# Nanobody mutations at the interface with a RelE/ParE family toxin

The target is a type II toxin-antitoxin system RelE/ParE family toxin from Burkholderiales.

Target sequence: MQIRFRPQARQEVLDAADWYRQRMPGLDREFLLAVDAAVKAAAARPLTFPVIEESMRRVLVKRFPYSIVFDVLGQDLIVLAVFHRRRQPISWRLRK

Starting nanobody (the binder), numbered sequentially: QVQLQESGGGLVQAGGSLRLSCTASGRTFSDYTMGWFRQAPGKDREFVAAIFAVTGITDNAGSVKGRFTISRDNAKNTVYLQMNSLKPEDTAVYYCAAAELNSAPDRSDFDYWGQGTQVTVSS

This is the structural model for those sequences.
């Protein structure tokens, strides 16, 4: 299964990583490894993750208060959003 | 179970450039997050740069930001470090490293390491 990020989701990862880097150098790397692990787990067994809206599902980022919203389209896993639990975007459906 | 071999080190004048390569043997290179670390004599090994397997995001230590660029070619099982505007303080042994993504981030860092390549920057 190929993993693809929508531009907005990729920017959300970059922004979060930058915030962690400013707080503590090295924490951004831990965050990015955790994001990679979460997305890879979703790509390996996508149907084991709960549906949150239509066909879209959520995986949690370990150790960090972030959620990842994804959908499966054919053989692609599409990452639609990566957001802090207190900052949920309304419009990820438009990113499909 | 991946073996890493660095190349491209050497002696260069301050302000010059070098490109390091790291070739991986073994399975599924595209699944590994790749990184470069360095160790100067008498100092701890320090992070230089990483390229993350899933996101493709690159990350650089502050000390090399804007001067070093990590990239990868999955078809050649190779990761690169382009080093520009080199300074004497960049003198170190540079190590290629690989991280397996199936490990928990809090229990695993980089799992596999190369033997290192010497970079010496003269003033």
């Amino acid at each position: 299964m190929q993993i693809r990020f929508r531009p907005q989701a990729r920017q959300e990862v970059l922004d979060a990583a930058d915030w962690y880097r400013q707080r503590m150098p090295g924490l951004d790397r831990e965050f990015l490894l955790a994001v990679d692990a979460a997305v890879k787990a979703a790509a390996a067994r996508p149907l084991t993750f709960p549906v949150i809206e239509e066909s879209m599902r959520r995986v949690l980022v370990k150790r960090f208060p972030y959620s990842i919203v994804f959908d499966v389209l054919g053989q692609d896993l599409i990452v639609l959003a990566v957001f802090h639990r207190r900052r949920q975007p309304i419009s990820w459906r438009l990113r499909k | 179970q991946v073996q890493l071999q660095e190349s491209g080190g050497g002696l260069v004048q301050a302000g010059g450039s070098l490109r390091l390569s790291c070739t991986a043997s073994g399975r599924t290179f595209s699944d590994y997050t790749m990184g470069w670390f360095r160790q100067a004599p008498g100092k701890d090994r320090e992070f230089v740069a990483a390229i993350f397997a899933v996101t493709g995001i690159t990350d650089n230590a502050g000390s090399v930001k804007g001067r070093f660029t990590i990239s990868r070619d999955n078809a050649k099982n190779t990761v690169y470090l382009q080093m520009n505007s080199l300074k004497p303080e960049d003198t170190a042994v540079y190590y290629c490293a690989a991280a397996e993504l199936n490990s928990a981030p809090d229990r695993s860092d980089f799992d596999y390491w190369g033997q290192g390549t010497q970079v010496t920057v003269s003033s």

All structures and binding effects described here are computed predictions, not laboratory measurements.

## CDR2 and the target's helices

Trial 1 mutates binder phenylalanine 52 to histidine, and predicted binding is greatly reduced from the baseline, the best design so far. In the starting design, this CDR2 ring packs against the target's helical residues Arg29, Leu32 and Leu33. The variant cannot be placed reliably, which suggests that a smaller, more polar ring covers the leucines poorly.

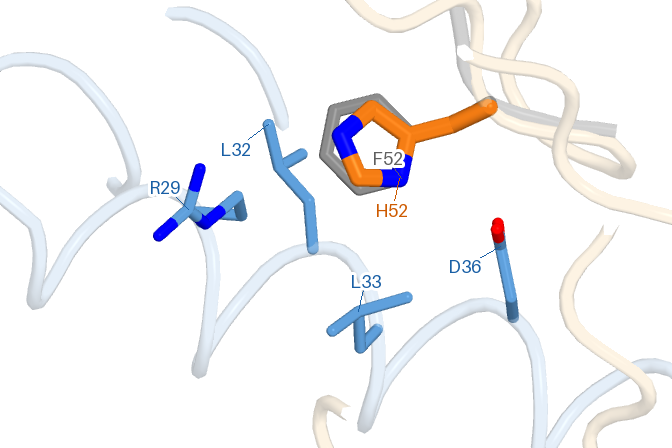
Phenylalanine 52 to histidine beside target Arg29, Leu32, Leu33 and Asp36, with the old side chain gray, the new one orange and target residues blue. Each close-up shows one of several predicted models, with close polar atoms joined by dashes; the text counts only contacts that most of the models share.

Trial 2 changes binder valine 54 to leucine, threonine 55 to glutamate and aspartate 106 to glutamate. Predicted binding is sharply reduced, leaving the pose uncertain. In the baseline, Val54 rests on target Ile3, Asp36 and Val39, and Thr55 on target Phe5; both make backbone hydrogen bonds to target Asp36. Binder Asp106 only grazes target Arg63. A new carboxylate near target Asp36 may be repelled, but no mutation is isolated.

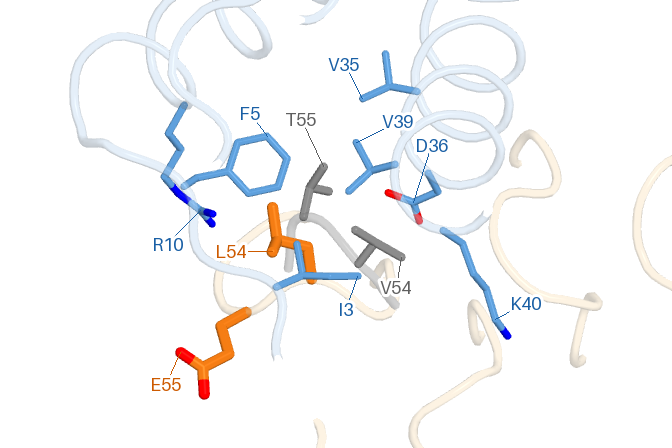
Valine 54 to leucine and threonine 55 to glutamate, overlaid on the baseline pose near target Ile3, Phe5, Arg10 and Asp36.

In trial 3, binder phenylalanine 52 to arginine leaves predicted binding far weaker. No dependable arrangement emerges. The new charge would sit against the target's leucines and beside its Arg29, probably an unfavorable setting.

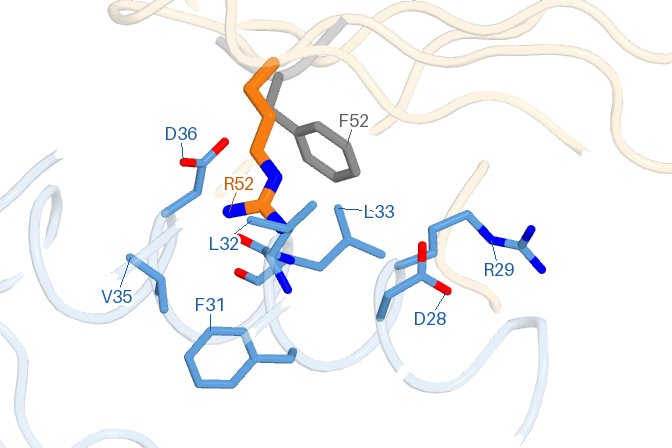
Phenylalanine 52 to arginine, overlaid on the baseline pose near target Arg29, Leu32 and Leu33.

Trial 4 combines binder valine 54 to phenylalanine, isoleucine 57 to alanine and asparagine 102 to glutamate. Predicted binding is heavily reduced, with no settled pose. Binder Ile57 normally lies against target Val13, Leu14 and Leu32, while Asn102 has no consistent partner. Lost hydrophobic packing at 57 and crowding at 54 are both plausible causes.

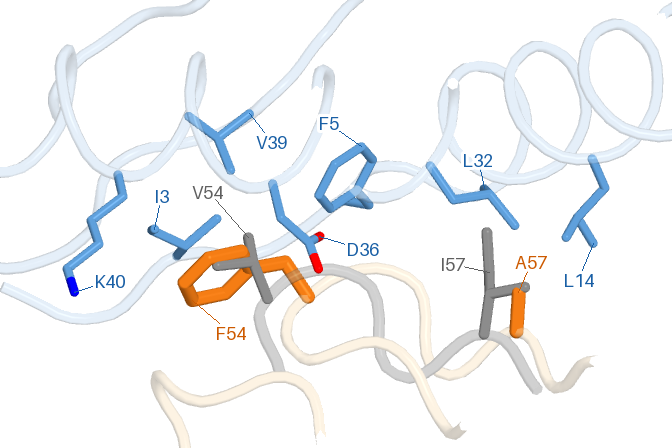
Valine 54 to phenylalanine and isoleucine 57 to alanine near target Ile3, Leu14, Leu32 and Val39.

## CDR3 and the neighboring CDR2 loop

Trial 5, binder proline 105 to alanine, improves predicted binding and becomes the baseline. The CDR3 proline sits against target Ala34, whereas the alanine meets Lys62 in a target loop. Binder Thr55 also gains a hydrogen bond to target Asp36. Removing the proline ring may let CDR3 settle more favorably.

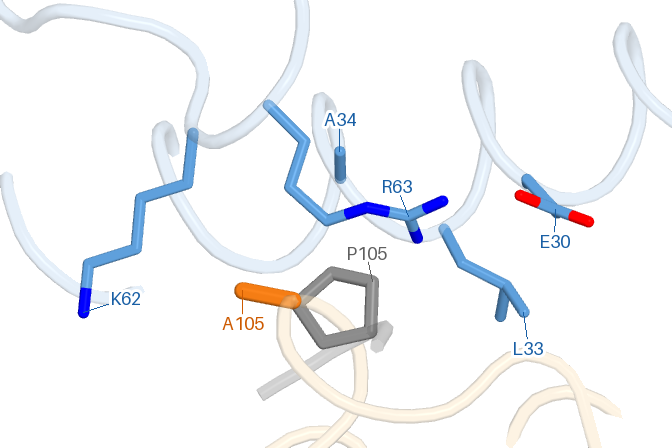
Proline 105 to alanine near target Ala34, Lys62 and Arg63.

Trial 6 changes binder alanine 53 to proline, leucine 101 to valine and serine 108 to glycine. Predicted binding is improved, and all three are carried forward. Pro53, lacking an amide hydrogen, loses the backbone hydrogen bond to target Asp36. Val101 keeps the leucine's contacts with target Asp36, Ala37 and Lys40, and Gly108 only brushes target Glu30, against which the serine packed. Binder Val54 trades target Ile3 for Lys40, and binder Asp59 reaches target Leu32. These shifts do not clearly explain the gain.

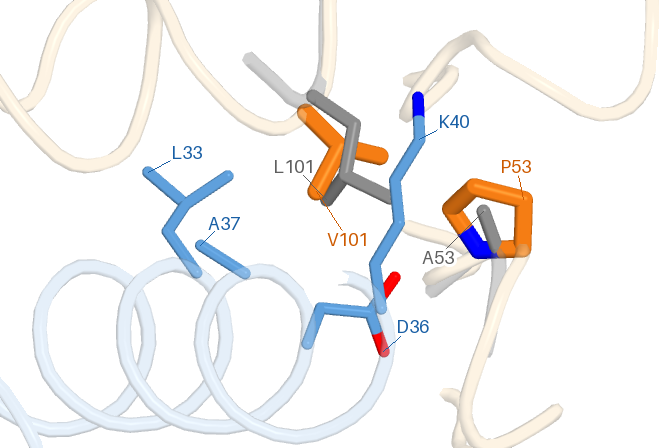
Leucine 101 to valine and alanine 53 to proline beside target Leu33, Asp36, Ala37 and Lys40.

With binder glycine 108 to tryptophan in trial 7, predicted binding is drastically reduced. The glycine lies just within reach of target Glu30, Leu33 and Arg63, and the variant has no credible pose. Since serine and glycine both fit, the indole is probably too bulky.

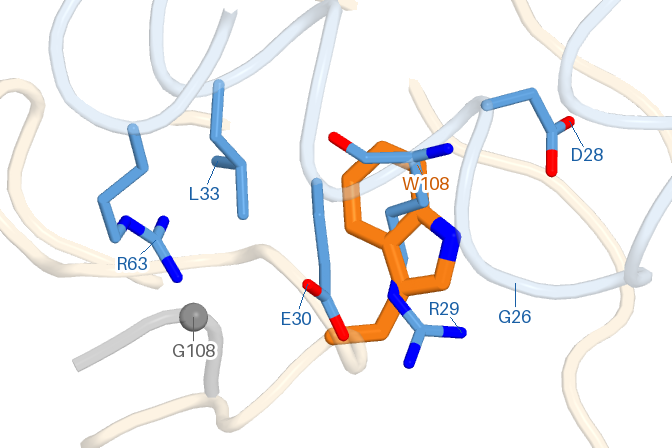
Glycine 108 to tryptophan, overlaid on the baseline pose near target Glu30, Leu33 and Arg63.

## The leucine patch and its charged rim

Trial 8 mutates binder phenylalanine 52 to proline, which strongly reduces predicted binding. The complex is left poorly defined. Proline is nonpolar, but probably too short to cover target Leu32 and Leu33, and it may distort the backbone.

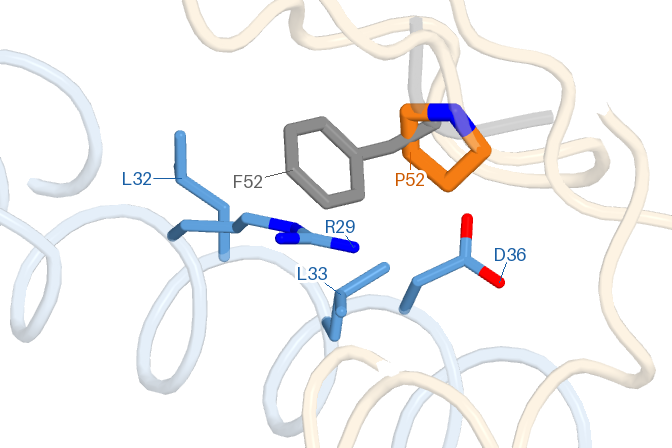
Phenylalanine 52 to proline beside target Arg29, Leu32 and Leu33.

Trial 9 changes binder isoleucine 57 to valine, aspartate 59 to glycine and alanine 104 to tyrosine. Predicted binding is much reduced, and the placement is unreliable. The mutations shorten a hydrophobic contact at 57, remove Asp59's salt bridge with target Arg21, and add bulk where Ala104 meets target Leu33. Any could contribute.

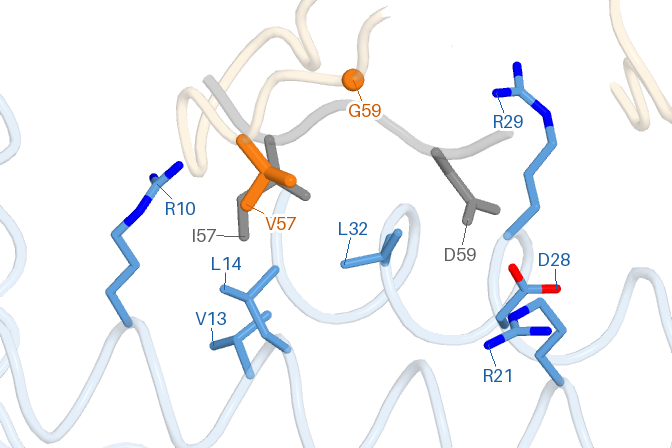
Isoleucine 57 to valine and aspartate 59 to glycine near target Val13, Leu14, Arg21 and Leu32.

Trial 10 combines binder aspartate 31 to glutamate, valine 54 to leucine and aspartate 106 to glycine, and predicted binding is greatly reduced. Glu31 in CDR1 forms a salt bridge with target Lys40, which Asp31 does not hold steadily in this baseline. Leu54 adds contact with target Ile3 but loses the backbone hydrogen bond to target Asp36. Gly106 exchanges a salt bridge with target Lys62 for a backbone hydrogen bond to target Arg63. The lost bond at 54 is a possible cause, though untested alone.

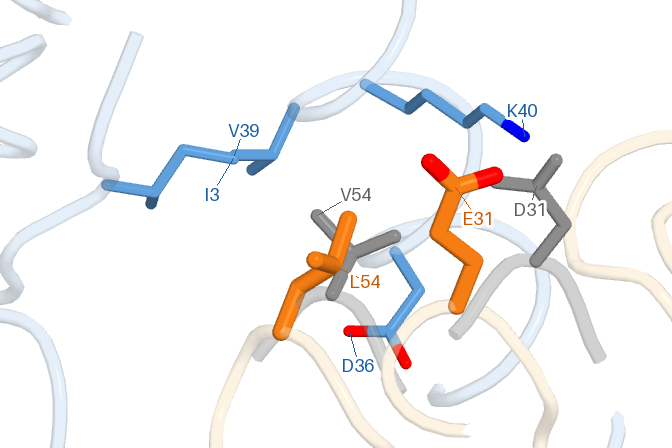
Valine 54 to leucine and aspartate 31 to glutamate beside target Ile3, Asp36, Val39 and Lys40.

Binder phenylalanine 52 to lysine, in trial 11, severely reduces predicted binding. The pose is unresolved. As with arginine, a flexible cation seems a poor substitute for the ring against the target's leucines.

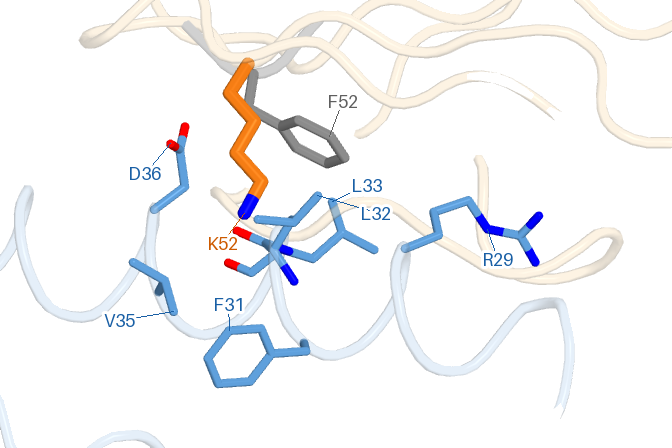
Phenylalanine 52 to lysine, overlaid on the baseline pose near target Arg29, Leu32 and Leu33.

Trial 12 changes binder phenylalanine 52 to glutamate, aspartate 59 to tyrosine and asparagine 102 to methionine. Predicted binding is far below the baseline, with no trustworthy pose. The variant gives up both the ring at 52 and the carboxylate that pairs with target Arg21; binder Asn102 only skims target Ala37 and Lys40. Earlier trials suggest that losing Phe52 could suffice.

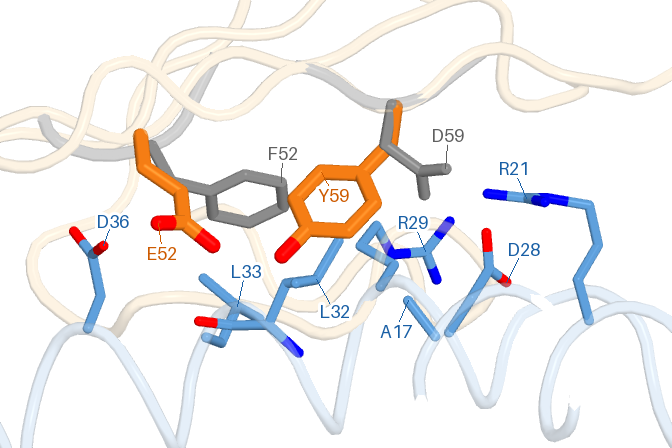
Aspartate 59 to tyrosine and phenylalanine 52 to glutamate, overlaid on the baseline pose near target Arg21, Asp28, Arg29 and Leu32.

## CDR3 and the surface around target Leu33

Trial 13, binder aspartate 106 to proline, reduces predicted binding. The salt bridge with target Lys62 disappears and the proline finds no lasting partner, although binder Arg107 gains contact with target Glu30. The unreplaced polar interaction or a stiffer backbone may be responsible.

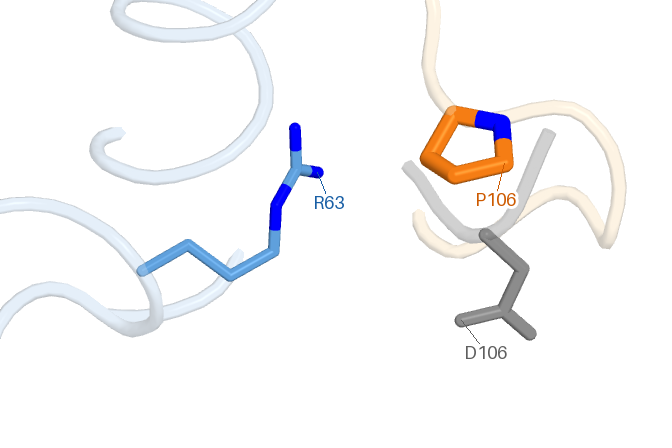
Aspartate 106 to proline near target Arg63, with the old binder overlaid on the new pose.

In trial 14, binder alanine 99 becomes isoleucine; predicted binding is improved, and the mutation joins the baseline. The alanine has no stable target contact, while the isoleucine just reaches target Leu33, and binder Asn102 now packs against target Lys40. With so little direct contact, the larger side chain may act mainly by supporting CDR3.

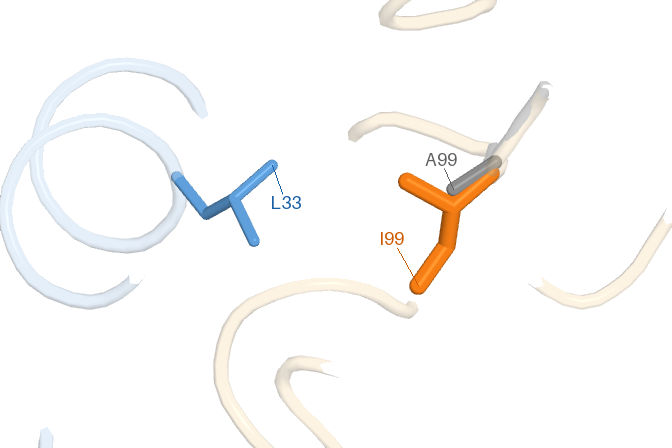
Alanine 99 to isoleucine near target Leu33.

Trial 15 repeats binder phenylalanine 52 to arginine on this baseline, and predicted binding is again sharply reduced. No convincing pose forms, so the accumulated mutations apparently cannot replace the ring's packing on target Arg29, Leu32 and Leu33.

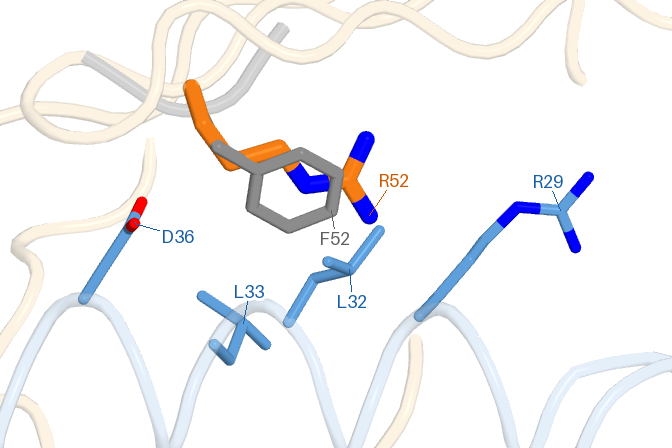
Phenylalanine 52 to arginine beside target Arg29, Leu32, Leu33 and Asp36.

Trial 16 mutates binder phenylalanine 110 to leucine, and predicted binding is greatly reduced. Only a marginal contact with target Arg29 is lost directly. Elsewhere, binder Thr33 leaves target Leu33, binder Ile57 leaves target Leu14, and binder Thr55 loses its backbone hydrogen bond to target Arg10, although binder Pro53 and Thr55 gain packing on target Asp36. These scattered changes suggest that Phe110 helps position the binding loops.

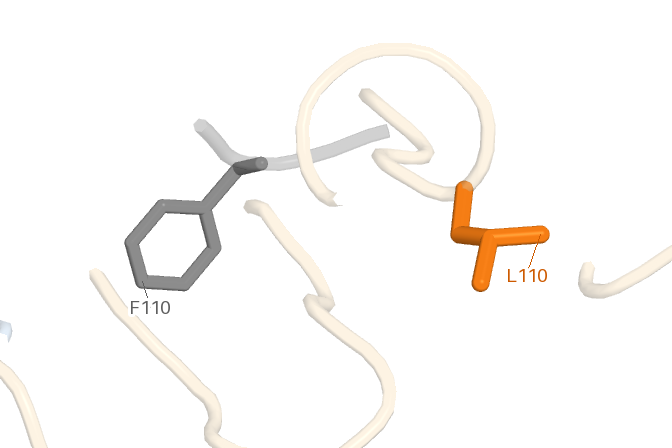
Phenylalanine 110 to leucine, with the old binder overlaid on the new pose and no target residue close enough to draw.

Trial 17 changes binder proline 53 to alanine, asparagine 102 to glycine and aspartate 106 to glycine. Predicted binding is essentially unchanged, so the baseline stays. Ala53 restores its backbone hydrogen bond to target Asp36, and Gly106 again swaps the target Lys62 salt bridge for a backbone bond to target Arg63. Gly102 loses contact with target Lys40, binder Thr55 loses a hydrogen bond to target Asp36, and binder Asp59 leaves target Leu32. Gains and losses may cancel.

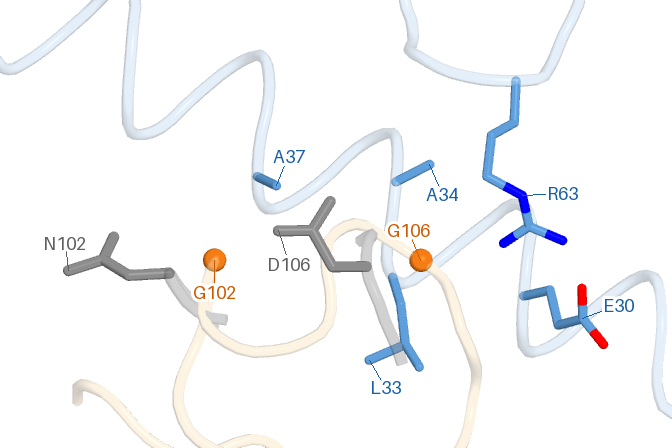
Aspartate 106 to glycine and asparagine 102 to glycine near target Ala34, Ala37 and Arg63, with the old binder overlaid on the new pose.

## What the predictions favor

The best design comes from trial 14 and carries binder Pro53, Ile99, Val101, Ala105 and Gly108. Its predicted binding is greatly improved over the start, and its interface is modelled with confidence.

Final sequence: QVQLQESGGGLVQAGGSLRLSCTASGRTFSDYTMGWFRQAPGKDREFVAAIFPVTGITDNAGSVKGRFTISRDNAKNTVYLQMNSLKPEDTAVYYCAAIEVNSAADRGDFDYWGQGTQVTVSS

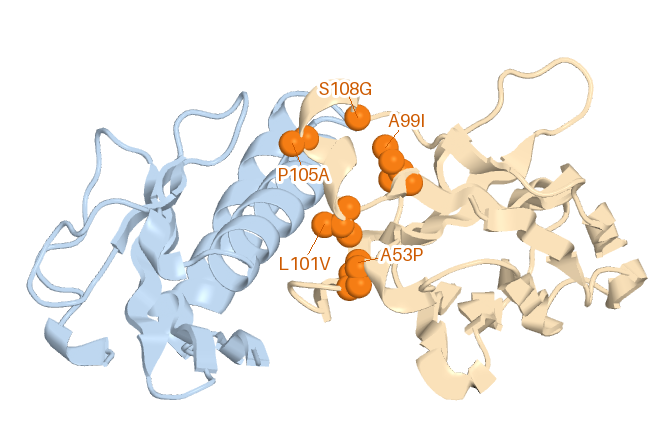
The final complex, with the target pale blue, the binder pale orange and side chains that differ from the start as orange spheres.

The predictions favor hydrophobic cover for the target's helices: binder Phe52 on target Arg29, Leu32 and Leu33, and binder Ile57 on target Val13, Leu14 and Leu32. Compact binder Val54 and Thr55 supply backbone hydrogen bonds to target Asp36. At the rim, binder Asp31 and Asp106 pair with target Lys40 and Lys62, although the latter pairing appears replaceable. Binder Asp59's salt bridge with target Arg21 is absent from the final model.

In CDR3, the predictions favor alanine over proline at 105, a small residue at 108, and bulky nonpolar support from Ile99 and Phe110. They argue against charged, polar or short replacements for Phe52, tryptophan at 108 and proline at 106. Enlarging Val54 or shortening Ile57 also looks unfavorable, though both occur only alongside other mutations.